# Tuning a minibinder against an anti-sigma factor antagonist

The target is an anti-sigma factor antagonist from Actinomycetes, or possibly one domain of it.

Target sequence: MSFDATLDMAGRTATIRLAGSLDTATAPMFREVIEQASTGPLELLVLNMENLSYMSSAGLRCLLFARQKMGEDTRVMVLGANPEVSRTIRLTGFDQSITMSRHVAD

Starting binder, 77 residues: DALKALIAIAEAVLEEMDSDLDSLFRRYRRADDDGDDDDAAEVADLIRRNFRVYTRLYYRYLRLLDELAAEDDDDDD

Modelled complex:
């Protein structure tokens, strides 16, 4: 249970649920799931990070990839990132390119 | 050839910047933990500036990869 990325498609929304640690060793698995999500028309990509414990710069690169791959017409949302992961994203200013929300519910 | 050389250079620079960014994140955490607000603000500015350069290089790198793939598909007239 070191890392997991699970894709769920519902209408024009793709949700990728991440768990474990996102680093150089696991980034390729996340990137592959992003490509799978991009094969159909999307209005929203949700990156559920509720169970993501750690993210290195390799994870930031995956977020840049997702932003580029989805294009301007698809909204990218990060959901439930813990304080450390959230701070990493905000320190870079990348939060300006996506939507961040604290919790899945409400 | 020149395209492959540019790709290799971009990869090397991106790897160095990965290390630099991870180091800057550690510096930020230390400054924040120590309550050194001036240093934390300085490091945060460095992170943001470095990430802007990183983003531009990464997107150029992706375009170079697309260009290489197009050459391999035989359409360079």
């Amino acid at each position: 249970m070191s890392f997991d990325a699970t894709l769920d498609m519902a209408g024009r929304t793709a949700t990728i649920r991440l768990a474990g640690s996102l680093d150089t060793a696991t980034a390729p698995m996340f990137r592959e799931v992003i490509e799978q999500a991009s094969t159909g028309p999307l209005e929203l990509l949700v990156l559920n990070m509720e169970n993501l414990s750690y993210m290195s710069s390799a994870g930031l690169r995956c977020l840049l990839f997702a932003r580029q791959k989805m294009g301007e017409d698809t909204r990218v949302m990060v959901l439930g990132a813990n304080p450390e992961v959230s701070r990493t994203i905000r320190l870079t200013g990348f939060d300006q390119s996506i939507t961040m929300s604290r919790h899945v519910a409400d | 050839d020149a395209l492959k050389a540019l790709i290799a250079i971009a990869e090397a620079v991106l790897e160095e910047m990965d290390s630099d960014l991870d180091s800057l994140f550690r510096r930020y955490r230390r400054a924040d933990d120590d309550g050194d607000d001036d240093d934390a603000a300085e490091v945060a500015d460095l992170i943001r500036r470095n990430f802007r350069v990183y983003t531009r290089l990464y997107y150029r790198y992706l375009r170079l990869l697309d260009e290489l793939a197009a050459e391999d598909d035989d359409d360079d007239d």

The site is mostly helical. The target offers nonpolar surface at Leu60, Leu64, Phe65, Leu91 and Phe94, alongside polar Ser57, Gln68, Thr88 and Thr92 and charged Arg61, Glu84 and Arg87. The binder meets it with two helices. Every structure and outcome here is computed by structure prediction, and none is measured.

## 1. E15L+R48G

What happens when the binder gives up a charge on each helix?

Result: Predicted binding is essentially unchanged. Binder position 15 only grazes target Arg61, as glutamate or leucine. Binder Arg48 brushes the target from Arg90 to Gly93, and glycine stays near Leu91 and Thr92, so little seems lost. The starting design remains the running best.

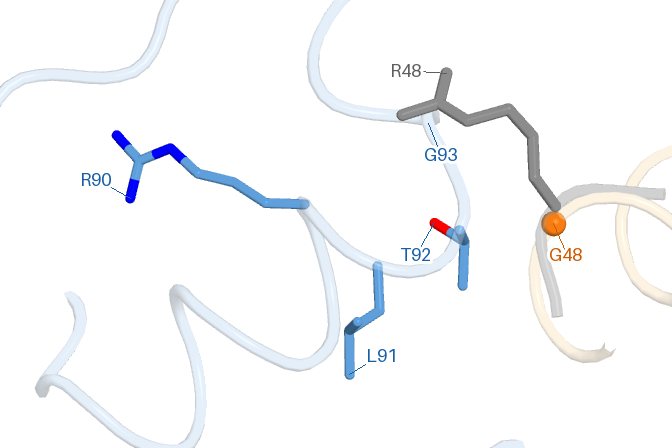
R48G beside target Arg90 to Gly93, with the old side chain gray, the new one orange and target residues blue. These views use one predicted model apiece and draw its polar contacts as dashes; some don't hold up in repeat predictions, and the text doesn't count them.

## 2. E42A+R63E

How does helix 2 take losing one charge and reversing another?

Result: The candidate ranks about the same and is set aside. Neither binder position holds a lasting contact with the target, before or after.

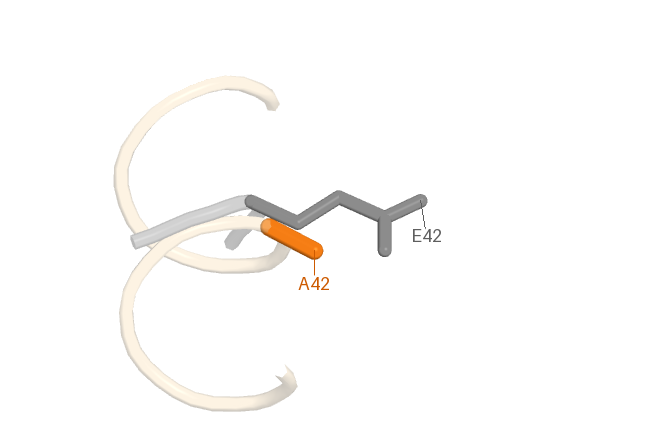
E42A, with no target residue near enough to draw.

## 3. L14D+I47L

What comes of an acid on helix 1 and a differently branched side chain on helix 2?

Result: Predicted binding is sharply reduced. Binder Asp14 forms a salt bridge and a backbone hydrogen bond with target Arg61, which leucine only skimmed. But where binder Ile47 met target Leu91 and Thr92, leucine meets only Leu91. Poorer packing may outweigh the charge pair, though either swap could be responsible.

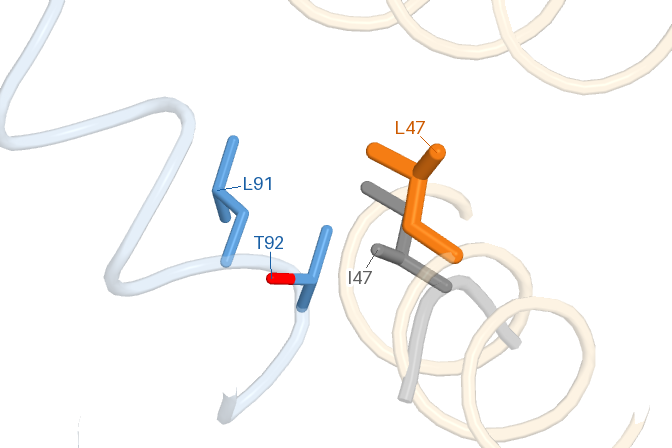
I47L with target Leu91 and Thr92.

## 4. Y28H+Y58F

What if two binder tyrosines become other rings?

Result: The candidate scores level with the running best, which stays. Binder Phe58 retains tyrosine's contacts with target Arg61, Leu64 and Phe65, suggesting the hydroxyl is dispensable. Binder His28 keeps target Leu91 but releases Arg87, which now pairs with binder Asp32.

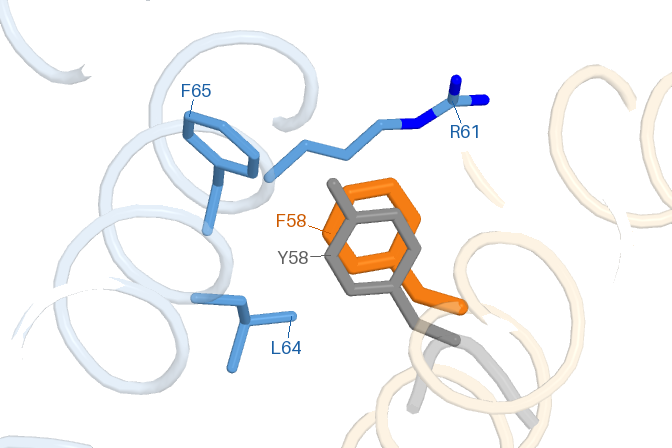
Y58F with target Arg61, Leu64 and Phe65.

## 5. I47F+F51L

Suppose the ring on helix 2 moves one turn earlier?

Result: This is a far poorer predicted binder. Binder Ile47 lay against target Leu91 and Thr92, and binder Phe51 against target Leu60, Leu64, Thr92 and Phe94. The candidate cannot be placed reliably, so its contacts are unknown. Shape may matter here as well as hydrophobicity.

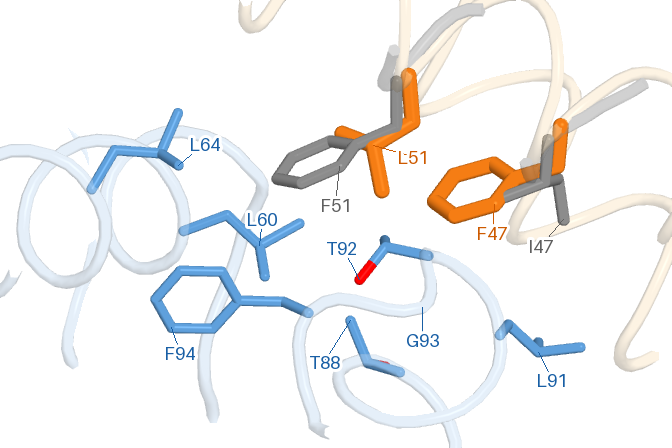
F51L+I47F laid onto the earlier design's pose, near target Leu60, Leu64, Leu91, Thr92 and Phe94.

## 6. F25Y+R48K

What do an added hydroxyl and a different basic side chain do?

Result: The candidate ranks far worse. Binder Phe25 touched target Leu60, Thr88, Leu91 and Thr92; tyrosine keeps only Thr88 and Leu91. Binder Lys48 hydrogen-bonds to the target's Leu91 backbone. Since position 48 tolerated glycine, the likelier cause is a hydroxyl fitting badly in a largely nonpolar spot.

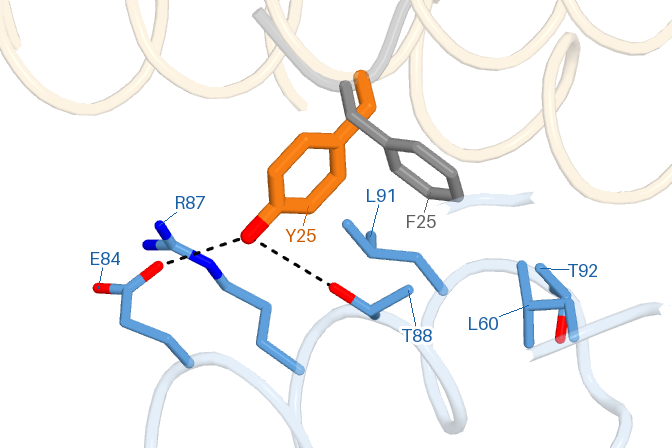
F25Y with target Leu60, Thr88, Leu91 and Thr92.

## 7. Y28R+Y58A

How does the binder fare with arginine and alanine replacing two tyrosines?

Result: Predicted binding is reduced. Binder Arg28 keeps target Leu91 but loses Arg87, as histidine did, and brings a like charge to that region. Binder Ala58 reaches only target Arg61, losing Leu64 and Phe65. Either change could contribute, and contacts gained elsewhere apparently do not compensate.

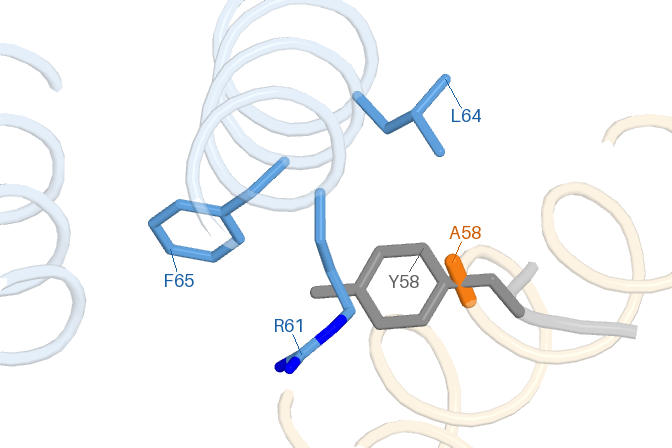
Y58A with target Arg61, Leu64 and Phe65.

## 8. D18A+Y58V

What follows from shrinking a side chain on each helix?

Result: Predicted binding holds about steady, and the starting design stays. Binder Ala18 gives up aspartate's salt bridge to target Arg61 but makes a backbone hydrogen bond with target Ser57. Binder Val58 loses target Phe65 yet, unlike alanine, keeps Leu64, which may be the more useful contact.

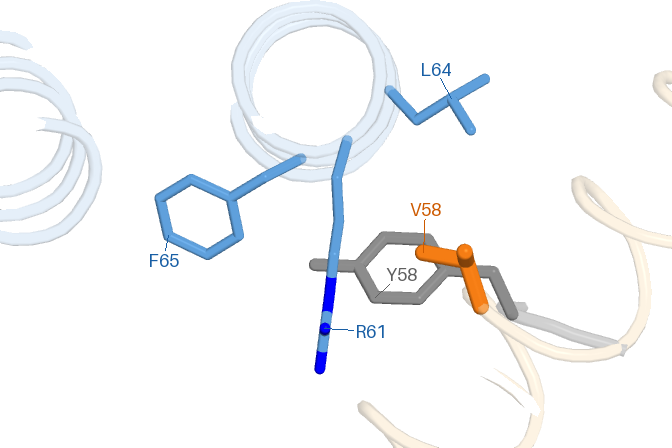
Y58V with target Arg61, Leu64 and Phe65.

## 9. D22Y+F51Y

What about a new tyrosine on each helix?

Result: The candidate scores far below the running best. No dependable bound structure emerges. The swaps remove binder Asp22, which hydrogen-bonded to target Ser57 and its backbone, and add a hydroxyl to the ring facing target Leu60 and Phe94. Their effects cannot be separated.

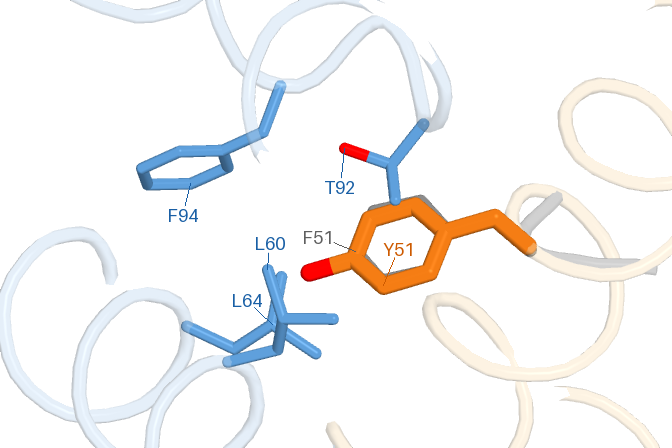
F51Y with target Leu60, Leu64, Thr92 and Phe94.

## 10. D18E+S19R

What happens when two neighbors on helix 1 grow longer?

Result: Predicted binding is improved, making this the running best. Binder Glu18 preserves the salt bridge to target Arg61, rests against Arg61 and Ser57, and adds a backbone hydrogen bond with Ser57. Binder Asp32 also pairs with target Arg87, while binder Tyr54 loses its hydrogen bond to Arg61. Binder position 19 stays off the target, so glutamate's reach is a plausible but unproven explanation.

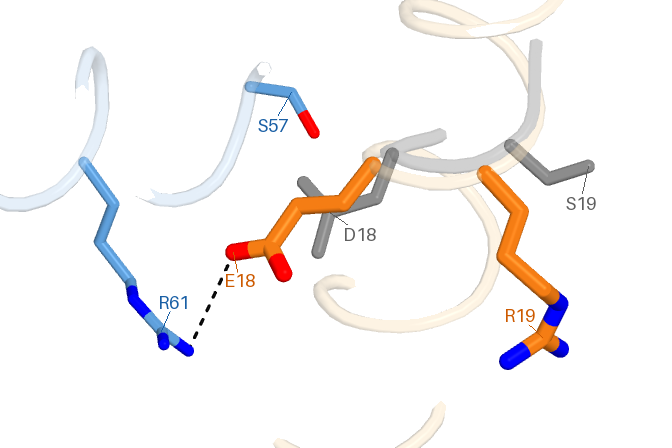
D18E+S19R with target Ser57 and Arg61.

## 11. Y54F+Y58V

What if two tyrosines on helix 2 become nonpolar residues?

Result: The candidate ranks better, and both swaps are carried forward. Binder Tyr54 leaned on target Leu64; phenylalanine also meets Arg61. Binder Val58 drops target Phe65 but covers that same pair, and binder Leu14 settles against Arg61. Arginine's long carbon stem can support nonpolar packing, which may explain the gain.

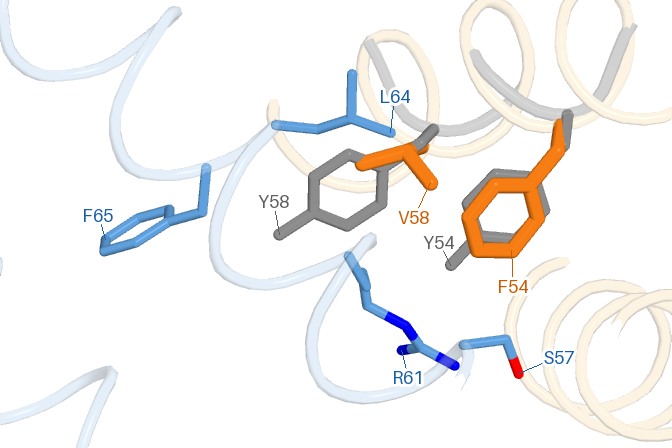
Y58V+Y54F with target Ser57, Arg61, Leu64 and Phe65.

## 12. F25M+F54Q

How do flexible side chains compare with two phenylalanines?

Result: Predicted binding falls steeply. Binder Met25 retains only target Thr88, losing Leu60, Leu91 and Thr92. Binder Gln54 scarcely reaches target Arg61 and Leu64, where the ring sat. Both patches lose cover, so both swaps probably contribute.

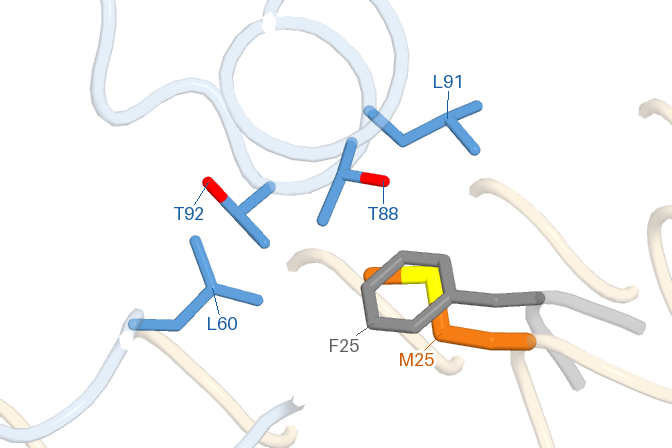
F25M with target Leu60, Thr88, Leu91 and Thr92.

## 13. R29F+L62N

Suppose a charged residue turns aromatic and a nonpolar one turns polar?

Result: This is a better predicted binder and becomes the running best. Binder Phe29 trades arginine's salt bridge to target Glu84 for packing against Glu84 and Arg87. Binder Asn62 keeps leucine's contacts with target Phe65 and Gln68, while its amide hydrogen-bonds to target Arg31 and Gln68. Either end of the interface could supply the gain.

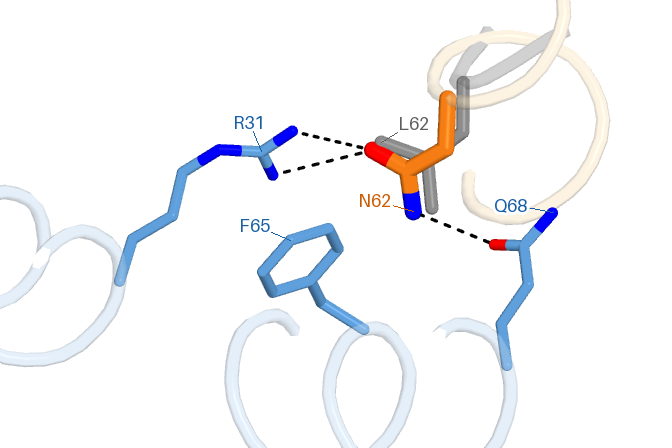
L62N with target Arg31, Phe65 and Gln68.

## 14. F29D+F51Y

What if one phenylalanine becomes an acid and another gains a hydroxyl?

Result: The swaps are expected to reduce affinity greatly. Binder Asp29 replaces ring packing with a salt bridge to target Arg87, but sits near the like-charged Glu84. Binder Tyr51 keeps target Leu64, Thr92 and Phe94 but loses Leu60. Repulsion and a poorer fit are both plausible.

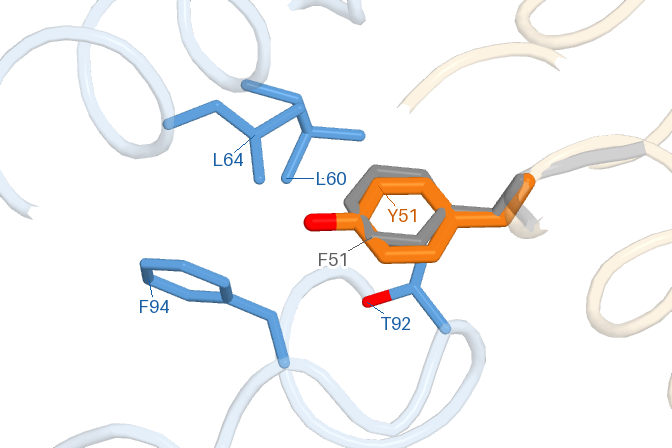
F51Y with target Leu60, Leu64, Thr92 and Phe94.

## 15. V13I+D75A

What comes of a larger nonpolar residue on helix 1 and one less acid near the tail?

Result: The candidate ranks alongside the running best and is not adopted. Neither binder position engages the target in either form, although binder Arg48 now rests on target Thr92.

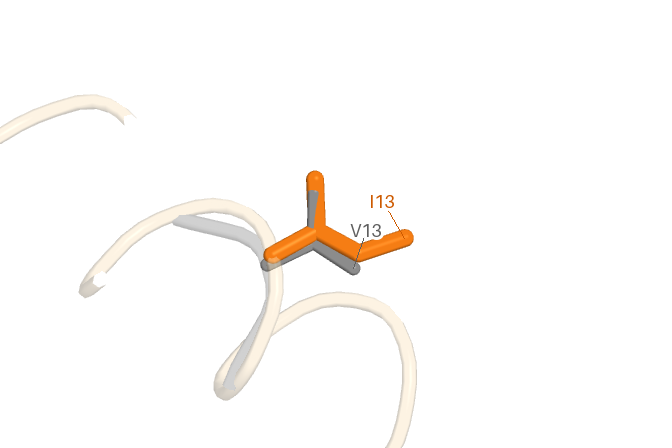
V13I, with no target residue within drawing range.

## 16. E15Q+F51K

How does the binder respond when an acid becomes an amide and a ring becomes lysine?

Result: The candidate scores far below the running best. Binder position 15 still only skims target Arg61. Binder Lys51 touches target Thr92 and hydrogen-bonds to its backbone, but abandons Leu60, Leu64 and Phe94. Since position 15 tolerated leucine, replacing the ring with a charge is the likely cause.

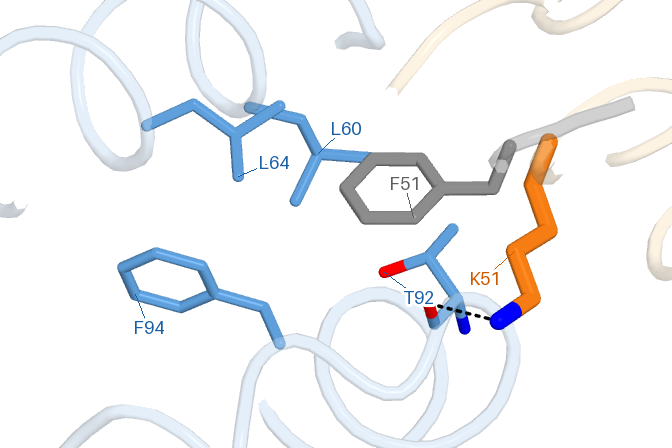
F51K with target Leu60, Leu64, Thr92 and Phe94.

## The best design and what the target wants

Candidate 13 is the best overall. It carries D18E+S19R+R29F+Y54F+Y58V+L62N, ranks far better than the start, and has a confidently predicted interface.

Final sequence: DALKALIAIAEAVLEEMERDLDSLFRRYFRADDDGDDDDAAEVADLIRRNFRVFTRLVYRYNRLLDELAAEDDDDDD

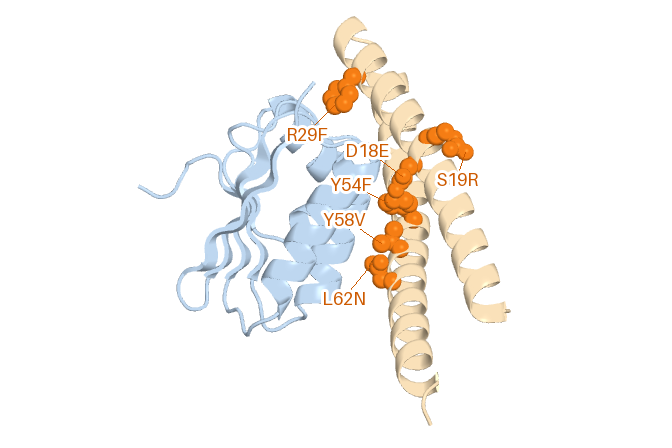
The final complex, with the target pale blue, the binder pale orange and side chains that differ from the start as orange spheres.

The predictions favor a nonpolar core of binder Phe25, Ile47 and Phe51 over target Leu60, Leu64, Leu91, Thr92 and Phe94. Every candidate altering one of these three ranks far worse, though always alongside a second swap. Next to them, binder Phe54 and Val58 suit target Leu64 and the stem of Arg61.

Around that core, the predictions favor binder Glu18 pairing with target Arg61, binder Asp22 hydrogen-bonding to target Ser57, binder rings at 28 and 29 beside target Arg87, and binder Asn62 reaching target Arg31 and Gln68. Binder positions 13, 15, 42, 63 and 75 appear permissive.

They disfavor hydroxyls, charges or reshaped side chains in the core, and possibly an acid near target Glu84 or a side chain at binder position 58 too short to reach target Leu64. In these models, a new salt bridge or hydrogen bond does not make up for lost core packing.